The target is N-acetylglucosaminyldiphosphoundecaprenol N-acetyl-beta-D-mannosaminyltransferase from Bacteroidota.

Target sequence: MTIQILGIQFFKGKTEEVFTFLKNKGGLLTVPAAPALVTIAHDKEYYDALLESDIVIPDSGYMILIWNTFFKSKINKISGLEFINFFVENINKFKDDTFFLVNPSDVDGKINKDFLNSKGLKIEEKDIYTAPFYNGDVRDTKLLTLIEAQKPKWIFINIGGGTQEKLGLFLKHKLSYSPAILCTGAALAFKTGRQVNMPGWVDYIYMGWLLRCISNPKVFIPRYFSGFKLLNMILINKSNKVTVNN

Starting nanobody binder, numbered sequentially: QVQLQESGGGLVQAGGSLRLSCTASGRLLRLYRIGWFRQAPGKEREFVATVPWDGDDTDYADSVKGRFTISRDNAKNTVYLQMNSLKPEDTAVYYCAAAQDFATLEESGFRYWGQGTQVTVSS

This is the structural model for those sequences.
Amino acid sequence: MTIQILGIQFFKGKTEEVFTFLKNKGGLLTVPAAPALVTIAHDKEYYDALLESDIVIPDSGYMILIWNTFFKSKINKISGLEFINFFVENINKFKDDTFFLVNPSDVDGKINKDFLNSKGLKIEEKDIYTAPFYNGDVRDTKLLTLIEAQKPKWIFINIGGGTQEKLGLFLKHKLSYSPAILCTGAALAFKTGRQVNMPGWVDYIYMGWLLRCISNPKVFIPRYFSGFKLLNMILINKSNKVTVNN
Amino acid sequence: QVQLQESGGGLVQAGGSLRLSCTASGRLLRLYRIGWFRQAPGKEREFVATVPWDGDDTDYADSVKGRFTISRDNAKNTVYLQMNSLKPEDTAVYYCAAAQDFATLEESGFRYWGQGTQVTVSS
Repeated sequence: MTIQILGIQFFKGKTEEVFTFLKNKGGLLTVPAAPALVTIAHDKEYYDALLESDIVIPDSGYMILIWNTFFKSKINKISGLEFINFFVENINKFKDDTFFLVNPSDVDGKINKDFLNSKGLKIEEKDIYTAPFYNGDVRDTKLLTLIEAQKPKWIFINIGGGTQEKLGLFLKHKLSYSPAILCTGAALAFKTGRQVNMPGWVDYIYMGWLLRCISNPKVFIPRYFSGFKLLNMILINKSNKVTVNN
Repeated sequence: QVQLQESGGGLVQAGGSLRLSCTASGRLLRLYRIGWFRQAPGKEREFVATVPWDGDDTDYADSVKGRFTISRDNAKNTVYLQMNSLKPEDTAVYYCAAAQDFATLEESGFRYWGQGTQVTVSS
């Protein structure tokens, strides 16, 4: 089941159910953090990727704090890190499946391959891809051709928030079969040490600010502060789709 | 991405039966579930029944349980709503809709909609 926030169907359940669905049916999984959610009113392709995701993980602690504080229905956090940890802890259930990694650099590709292989997978050089700089256009037909020929069951896209979800949706639309497409790059990068900051660190800053505002309602709220933009967006739109500005 | 077309609506006497069809097109239909909704004159649209495209977990509104049966024919990409023991209060425009498999059963959870088909139950 899900809770709808800003038109987006956030998964409500256990991490195990997510993997059962993806293993059996495939589909697009996304894990939006608060900074990305702020952008949906001005980035139609990103918003479409979230709306067309088969599973959207409620990873933003800030969004969850807003929703649980101001609305009757409640949702629990599932982090992208928790998702990756569950996968690794249960690696024996996936060791016979096929994998493909889409990475932002050759170095990241090697690090991600070595990490996953150290956990028991058998990822080869043919199973990794270094994405070009897309410059706003994620229609990568070379990647599409490579994936279509290999037909991996699991596709990890680790190229940065915003772009990775758009690429994931492109693949969902164009592939002849239904792989599990995982847009969890920040969590994997943290596990490998490529990203020093814990995934969702901006959410913690926003949560601290919101709690201070609740405790002292006279706190100044600058209109351009990204945390305020998301708070305002959720309070105004609630469960409804956000109007996308050209 | 998913396109839906209803058919089979019409006029029927109370106590009669009617079968609605919803033909779907699109890629990766197995990731979705199909639902039937209805809107009576002057009322809000309400949930009737749902079936996942891949799986057997069906659900029904209390008002139609035991009278309506949802089924599918994957070879024809078609979902059926068999409506038996029809009552005048079943008179409505019936809509076929599609959602991601985990989506809420409320109207807001369904992203893709057909144009609707009129069902009229006369006394």

All structures and binding effects here are computed predictions, not measurements.

## Design 1: position 102

In the binder's CDR3 loop, Phe102 rests against target Phe11, Phe21 and Ile55. What follows from swapping phenylalanine 102 to lysine?

Result: This is a far poorer predicted binder, so the start remains the best design so far. The variant cannot be placed reliably on the target; burying a charge in this hydrophobic patch is probably costly.

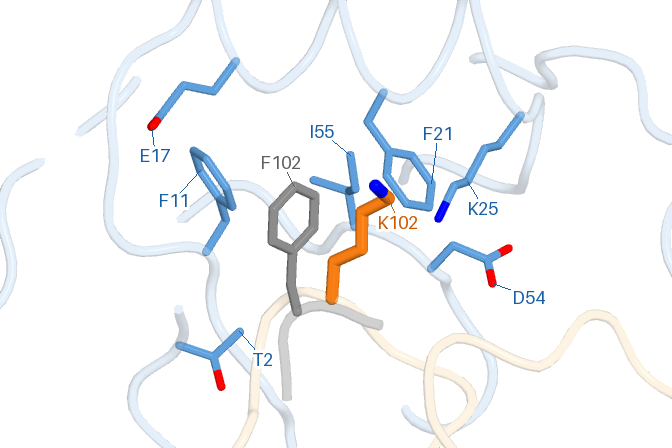
Phenylalanine 102 (gray) to lysine (orange), overlaid on the earlier pose, with target Phe11, Phe21 and Ile55 (blue). Here and below, any dashes link polar atoms that lie close in one sampled model; the discussion ignores those that don't recur across predictions.

## Design 2: positions 28 and 102

Binder Leu28, in CDR1, touches target Lys172 and Ser178, while binder Phe102 meets the hydrophobic patch. How does swapping leucine 28 to serine and phenylalanine 102 to tyrosine fare?

Result: The predicted effect is strongly negative, and both swaps are dropped. No dependable pose emerges. Lost leucine packing or a buried tyrosine hydroxyl could be responsible.

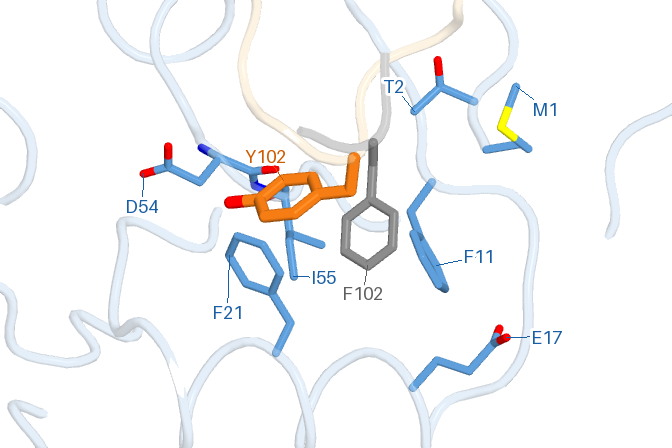
Phenylalanine 102 to tyrosine, overlaid on the earlier pose beside target Phe11, Phe21 and Ile55.

## Design 3: positions 27 and 31

Binder Arg27 hydrogen-bonds to the target backbone at His173 and Leu175; binder Leu31 contacts target Phe21, Lys25, Gly27 and Asp54. What comes of arginine 27 to phenylalanine with leucine 31 to threonine?

Result: The pair is predicted to impair binding greatly and is discarded. Its placement is uncertain, but phenylalanine cannot replace arginine's hydrogen bonds, and threonine offers less nonpolar surface.

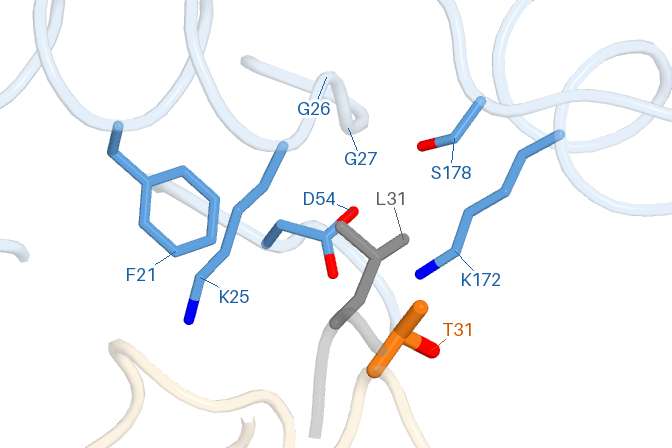
Leucine 31 to threonine, overlaid on the earlier pose near target Phe21, Lys25, Gly27 and Asp54.

## Design 4: position 103

Binder Ala103 grazes target Thr2 and Gln9. What does swapping alanine 103 to glutamine do?

Result: The design is a much poorer predicted binder, so alanine stays. There is no trustworthy pose to inspect, though the loop may lack room for a longer side chain.

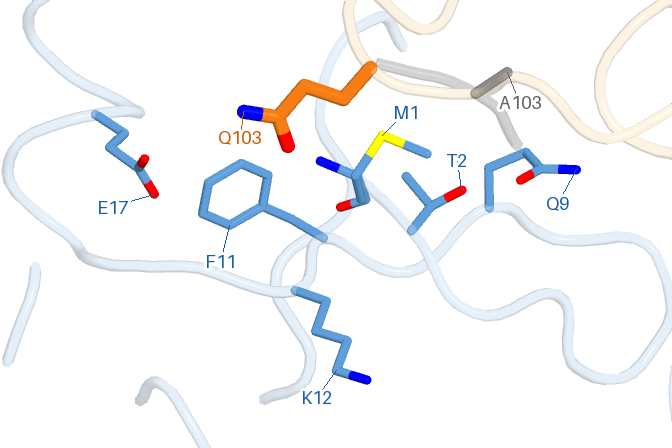
Alanine 103 to glutamine, overlaid on the earlier pose near target Thr2, Gln9 and Phe11.

## Design 5: position 103

At the same light contact with target Thr2 and Gln9, how does the binder take alanine 103 to asparagine?

Result: The predicted effect is again strongly negative, and alanine remains. The pose is unresolved. Both amides add bulk and polarity, either of which may be unwelcome here.

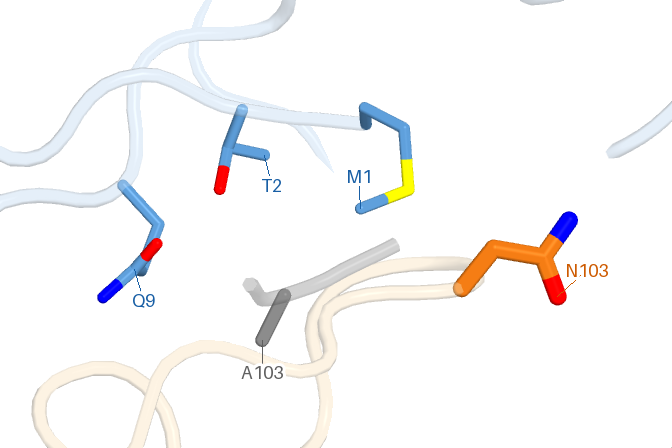
Alanine 103 to asparagine, overlaid on the earlier pose near target Met1, Thr2 and Gln9.

## Design 6: positions 100 and 108

Binder Gln100 hydrogen-bonds to the target backbone at Leu51 and Ser53; binder Ser108 brushes target Gln4 and Gln9. What about glutamine 100 to serine plus serine 108 to aspartate?

Result: Together they are predicted to impair binding severely, and neither is kept. With no clear pose, either the shorter reach at 100 or the new charge at 108 could be the cause.

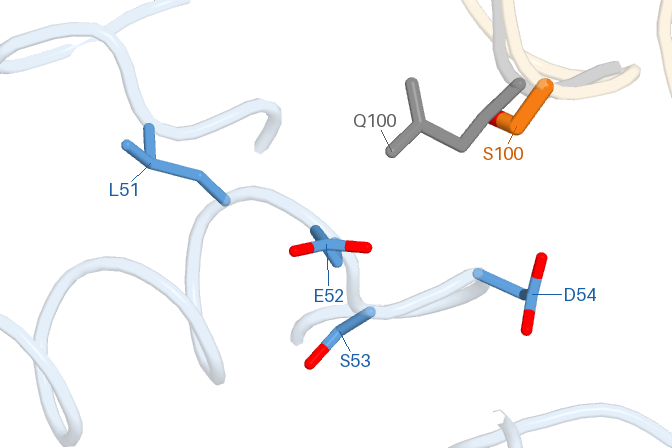
Glutamine 100 to serine, overlaid on the earlier pose beside target Leu51 and Ser53.

## Design 7: position 101

Binder Asp101 touches target Phe21 and forms a salt bridge with target Lys25. What happens on swapping aspartate 101 to arginine?

Result: This gives a poorer predicted binder and is set aside. Its contacts are uncertain, but arginine would lose the salt bridge and might repel the lysine.

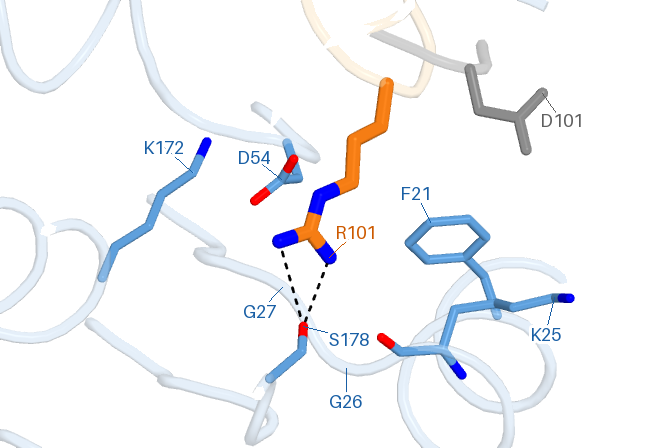
Aspartate 101 to arginine, with target Phe21 and Lys25.

## Design 8: position 27

Binder Arg27 bonds to the backbone of target His173 and Leu175. How does arginine 27 to glutamine fare?

Result: The predicted effect is negative, so arginine stays. No reliable pose is found; the shorter, neutral glutamine may be less able to engage those backbone carbonyls.

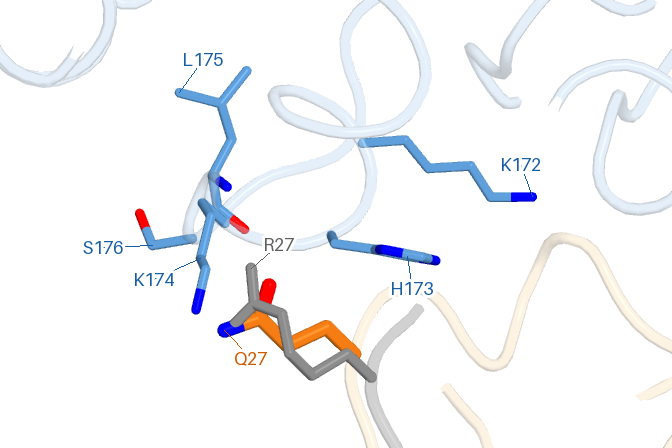
Arginine 27 to glutamine, with target His173 and Leu175.

## Design 9: position 101

Binder Asp101 still meets target Phe21 and pairs with target Lys25. What does aspartate 101 to phenylalanine do?

Result: The swap is predicted to improve binding greatly, making this the best design so far. The ring lies against target Phe21 and Lys25, probably suiting their aromatic and aliphatic surfaces better than a carboxylate. Binder Asp54 trades packing against that lysine for a salt bridge with it. The backbones of binder Phe102 and Thr104 gain hydrogen bonds to target Thr2 and Gln9, respectively.

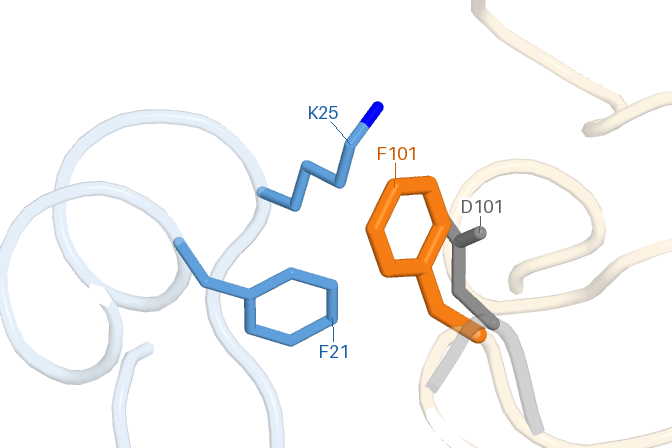
Aspartate 101 to phenylalanine, with target Phe21 and Lys25.

## Design 10: positions 28 and 104

Binder Leu28 touches target Lys172 and Ser178, and the backbone of binder Thr104 bonds to target Thr2 and Gln9. What follows from adding leucine 28 to phenylalanine and threonine 104 to asparagine?

Result: This is a better predicted binder, and both swaps join the best design so far. Phe28 spreads over target Ser176, Tyr177 and Ser178. Asn104 bonds to the same partners as threonine, while binder Phe102 loses its backbone bond. The broader ring may help, but neither swap is tested alone here.

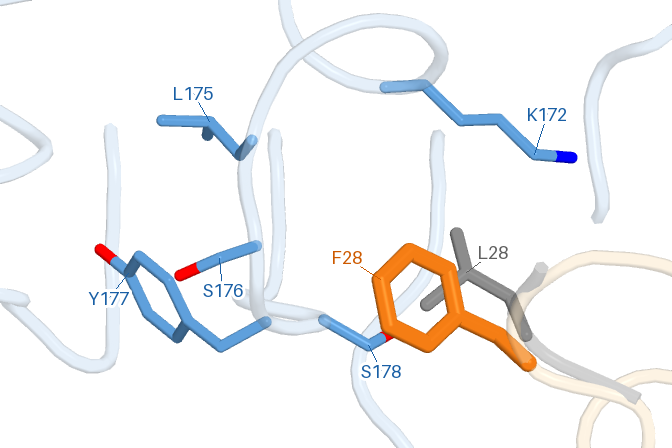
Leucine 28 to phenylalanine, with target Ser176, Tyr177 and Ser178.

## Design 11: position 101

Binder Phe101 lies against target Phe21 and Lys25. What is the effect of phenylalanine 101 to leucine?

Result: The predicted effect is strongly negative, so phenylalanine stays. Leucine touches the same residues, and binder Leu31 loses contact with target Asp54. These changes hardly explain so large a drop; a flat aromatic face may matter.

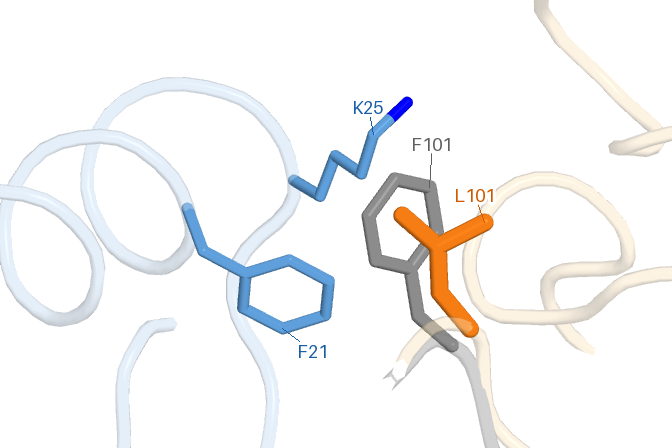
Phenylalanine 101 to leucine, with target Phe21 and Lys25.

## Design 12: position 28

Binder Phe28 covers target Ser176, Tyr177 and Ser178. How does phenylalanine 28 to threonine compare?

Result: Threonine is predicted to impair binding and is dropped. Of those residues it reaches only Ser178, suggesting that coverage matters. Binder Tyr32 gains a hydrogen bond to target Lys172, while binder Arg27 loses its bond to that residue's backbone.

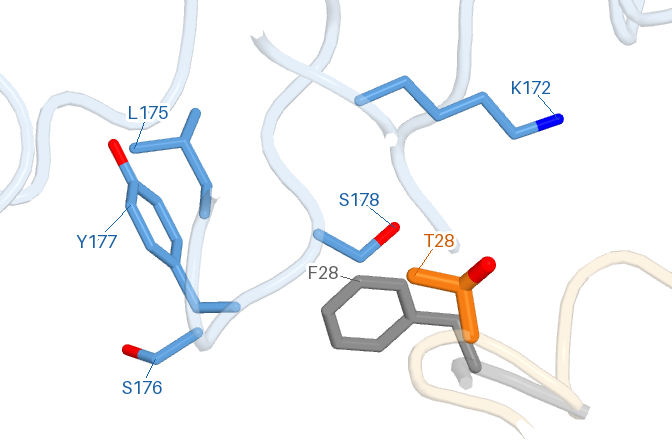
Phenylalanine 28 to threonine, with target Ser176, Tyr177 and Ser178.

## Design 13: positions 32 and 54

Binder Tyr32 skims target Lys172; binder Asp54, in CDR2, holds target Lys25 by a salt bridge and a backbone hydrogen bond. What about tyrosine 32 to phenylalanine with aspartate 54 to histidine?

Result: The design is a poorer predicted binder and is not kept. Phe32 makes no lasting contact and His54 only grazes target Lys25, although binder Arg30 gains a bond to that lysine's backbone. The lost salt bridge is a plausible cause, though the swaps are not separated.

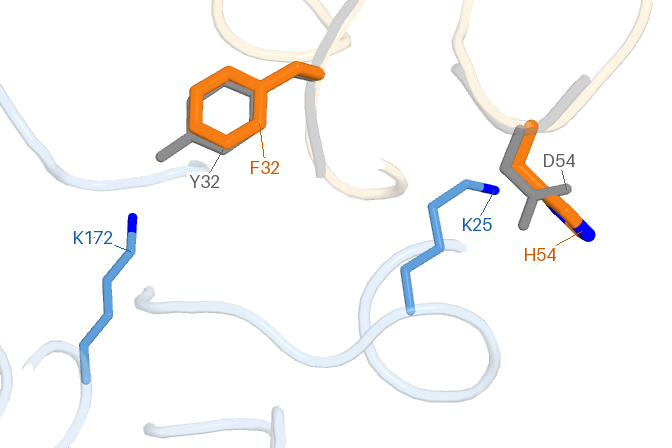
Aspartate 54 to histidine and tyrosine 32 to phenylalanine, with target Lys25 and Lys172.

## Design 14: positions 101 and 102

Binder Phe101 contacts target Phe21 and Lys25; binder Phe102 contacts target Phe11, Phe21 and Ile55. What comes of phenylalanine 101 to tyrosine plus phenylalanine 102 to isoleucine?

Result: The predicted effect is strongly negative, and both phenylalanines remain. The new residues keep those partners, and Ile102 adds target Thr2. Binder Arg30 and Arg111 gain contacts, while binder Arg27 loses its bond to target Lys172. The contacts leave the drop unexplained.

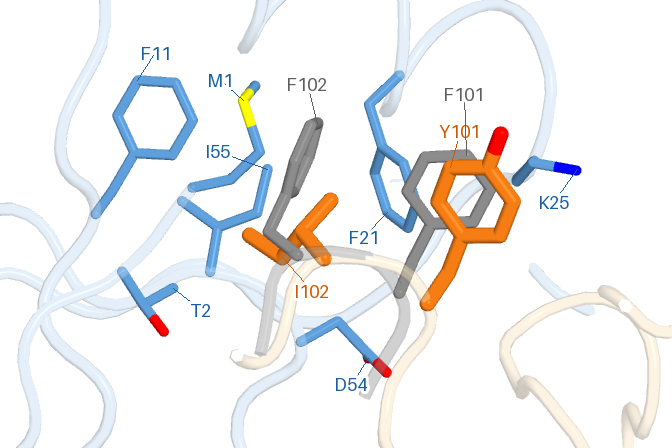
Phenylalanine 101 to tyrosine and phenylalanine 102 to isoleucine, with target Phe11, Phe21, Lys25 and Ile55.

## Design 15: position 28

With binder Phe28 lying across target Ser176 to Ser178, what does phenylalanine 28 to tyrosine do?

Result: It is predicted to impair binding and is discarded. Tyrosine keeps the packing and hydrogen-bonds to the target backbone at Leu175 and Tyr177. However, binder Arg27 loses its bond to target Lys172, and binder Leu31 its contact with target Asp54. Accommodating the hydroxyl may shift CDR1.

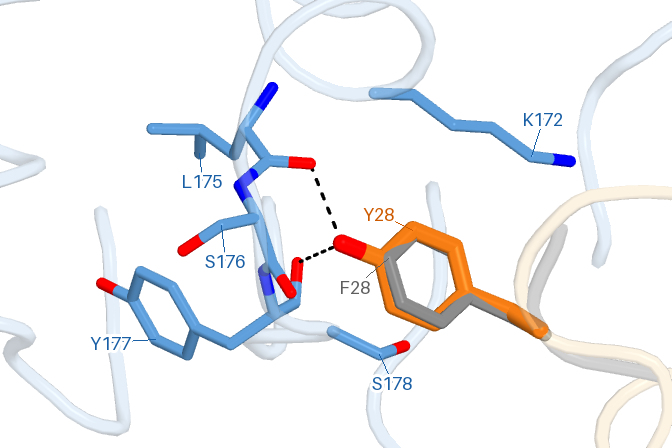
Phenylalanine 28 to tyrosine, with target Leu175, Ser176, Tyr177 and Ser178.

## Design 16: position 109

Binder Gly109 makes faint contact with target Gln4 and Gln9. How does glycine 109 to alanine fare?

Result: The predicted effect is positive, and this becomes the best design so far. The contacts are unchanged and offer no explanation; alanine may steady CDR3 by limiting backbone flexibility.

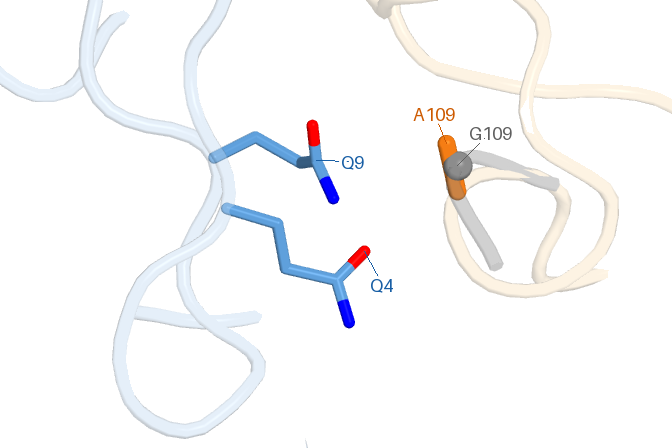
Glycine 109 to alanine, with target Gln4 and Gln9.

## Design 17: positions 28 and 108

Binder Phe28 covers target Ser176 to Ser178, and binder Ser108 now hydrogen-bonds to target Gln4. What follows from phenylalanine 28 to glutamine with serine 108 to tyrosine?

Result: This is a poorer predicted binder, so neither swap is kept. Gln28 bonds to the backbone of target Tyr177 and touches target Ser178. Tyr108 leans on target Gln4 without the hydrogen bond. Lost packing or bonding may outweigh the relief of binder Arg111 no longer sitting near like-charged target Lys241.

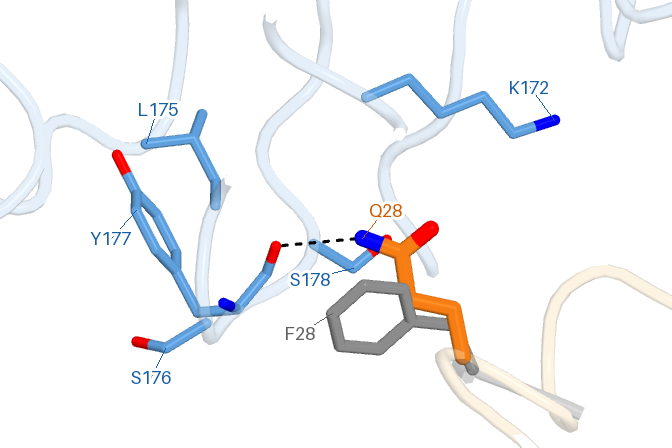
Phenylalanine 28 to glutamine, with target Tyr177 and Ser178.

## What the predictions favor

The overall best design, a far better predicted binder than the start, carries leucine 28 to phenylalanine, aspartate 101 to phenylalanine, threonine 104 to asparagine and glycine 109 to alanine.

Final sequence: QVQLQESGGGLVQAGGSLRLSCTASGRFLRLYRIGWFRQAPGKEREFVATVPWDGDDTDYADSVKGRFTISRDNAKNTVYLQMNSLKPEDTAVYYCAAAQFFANLEESAFRYWGQGTQVTVSS

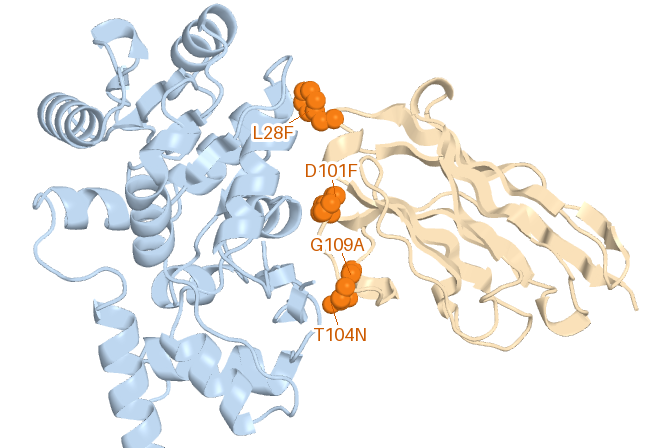
The final complex, with the target pale blue, the binder pale orange and the swapped side chains as orange spheres.

The predictions favor phenylalanines at binder positions 101 and 102, covering the target surface formed by Phe11, Phe21, Lys25 and Ile55, with binder Leu31 alongside. Another phenylalanine at 28 suits target Ser176 to Ser178. Polar contacts surround this packing: binder Arg27 reaches the target backbone around His173, binder Asp54 pairs with target Lys25, and binder Asn104 and Ser108 bond to target Thr2 and Gln4, respectively. Alanine is preferred at binder positions 103 and 109.

On the binder, the predictions argue against charge at 101 or 102, leucine at 101, amides at 103, glutamine at 27, and threonine or tyrosine at 28, even where a swap adds hydrogen bonds.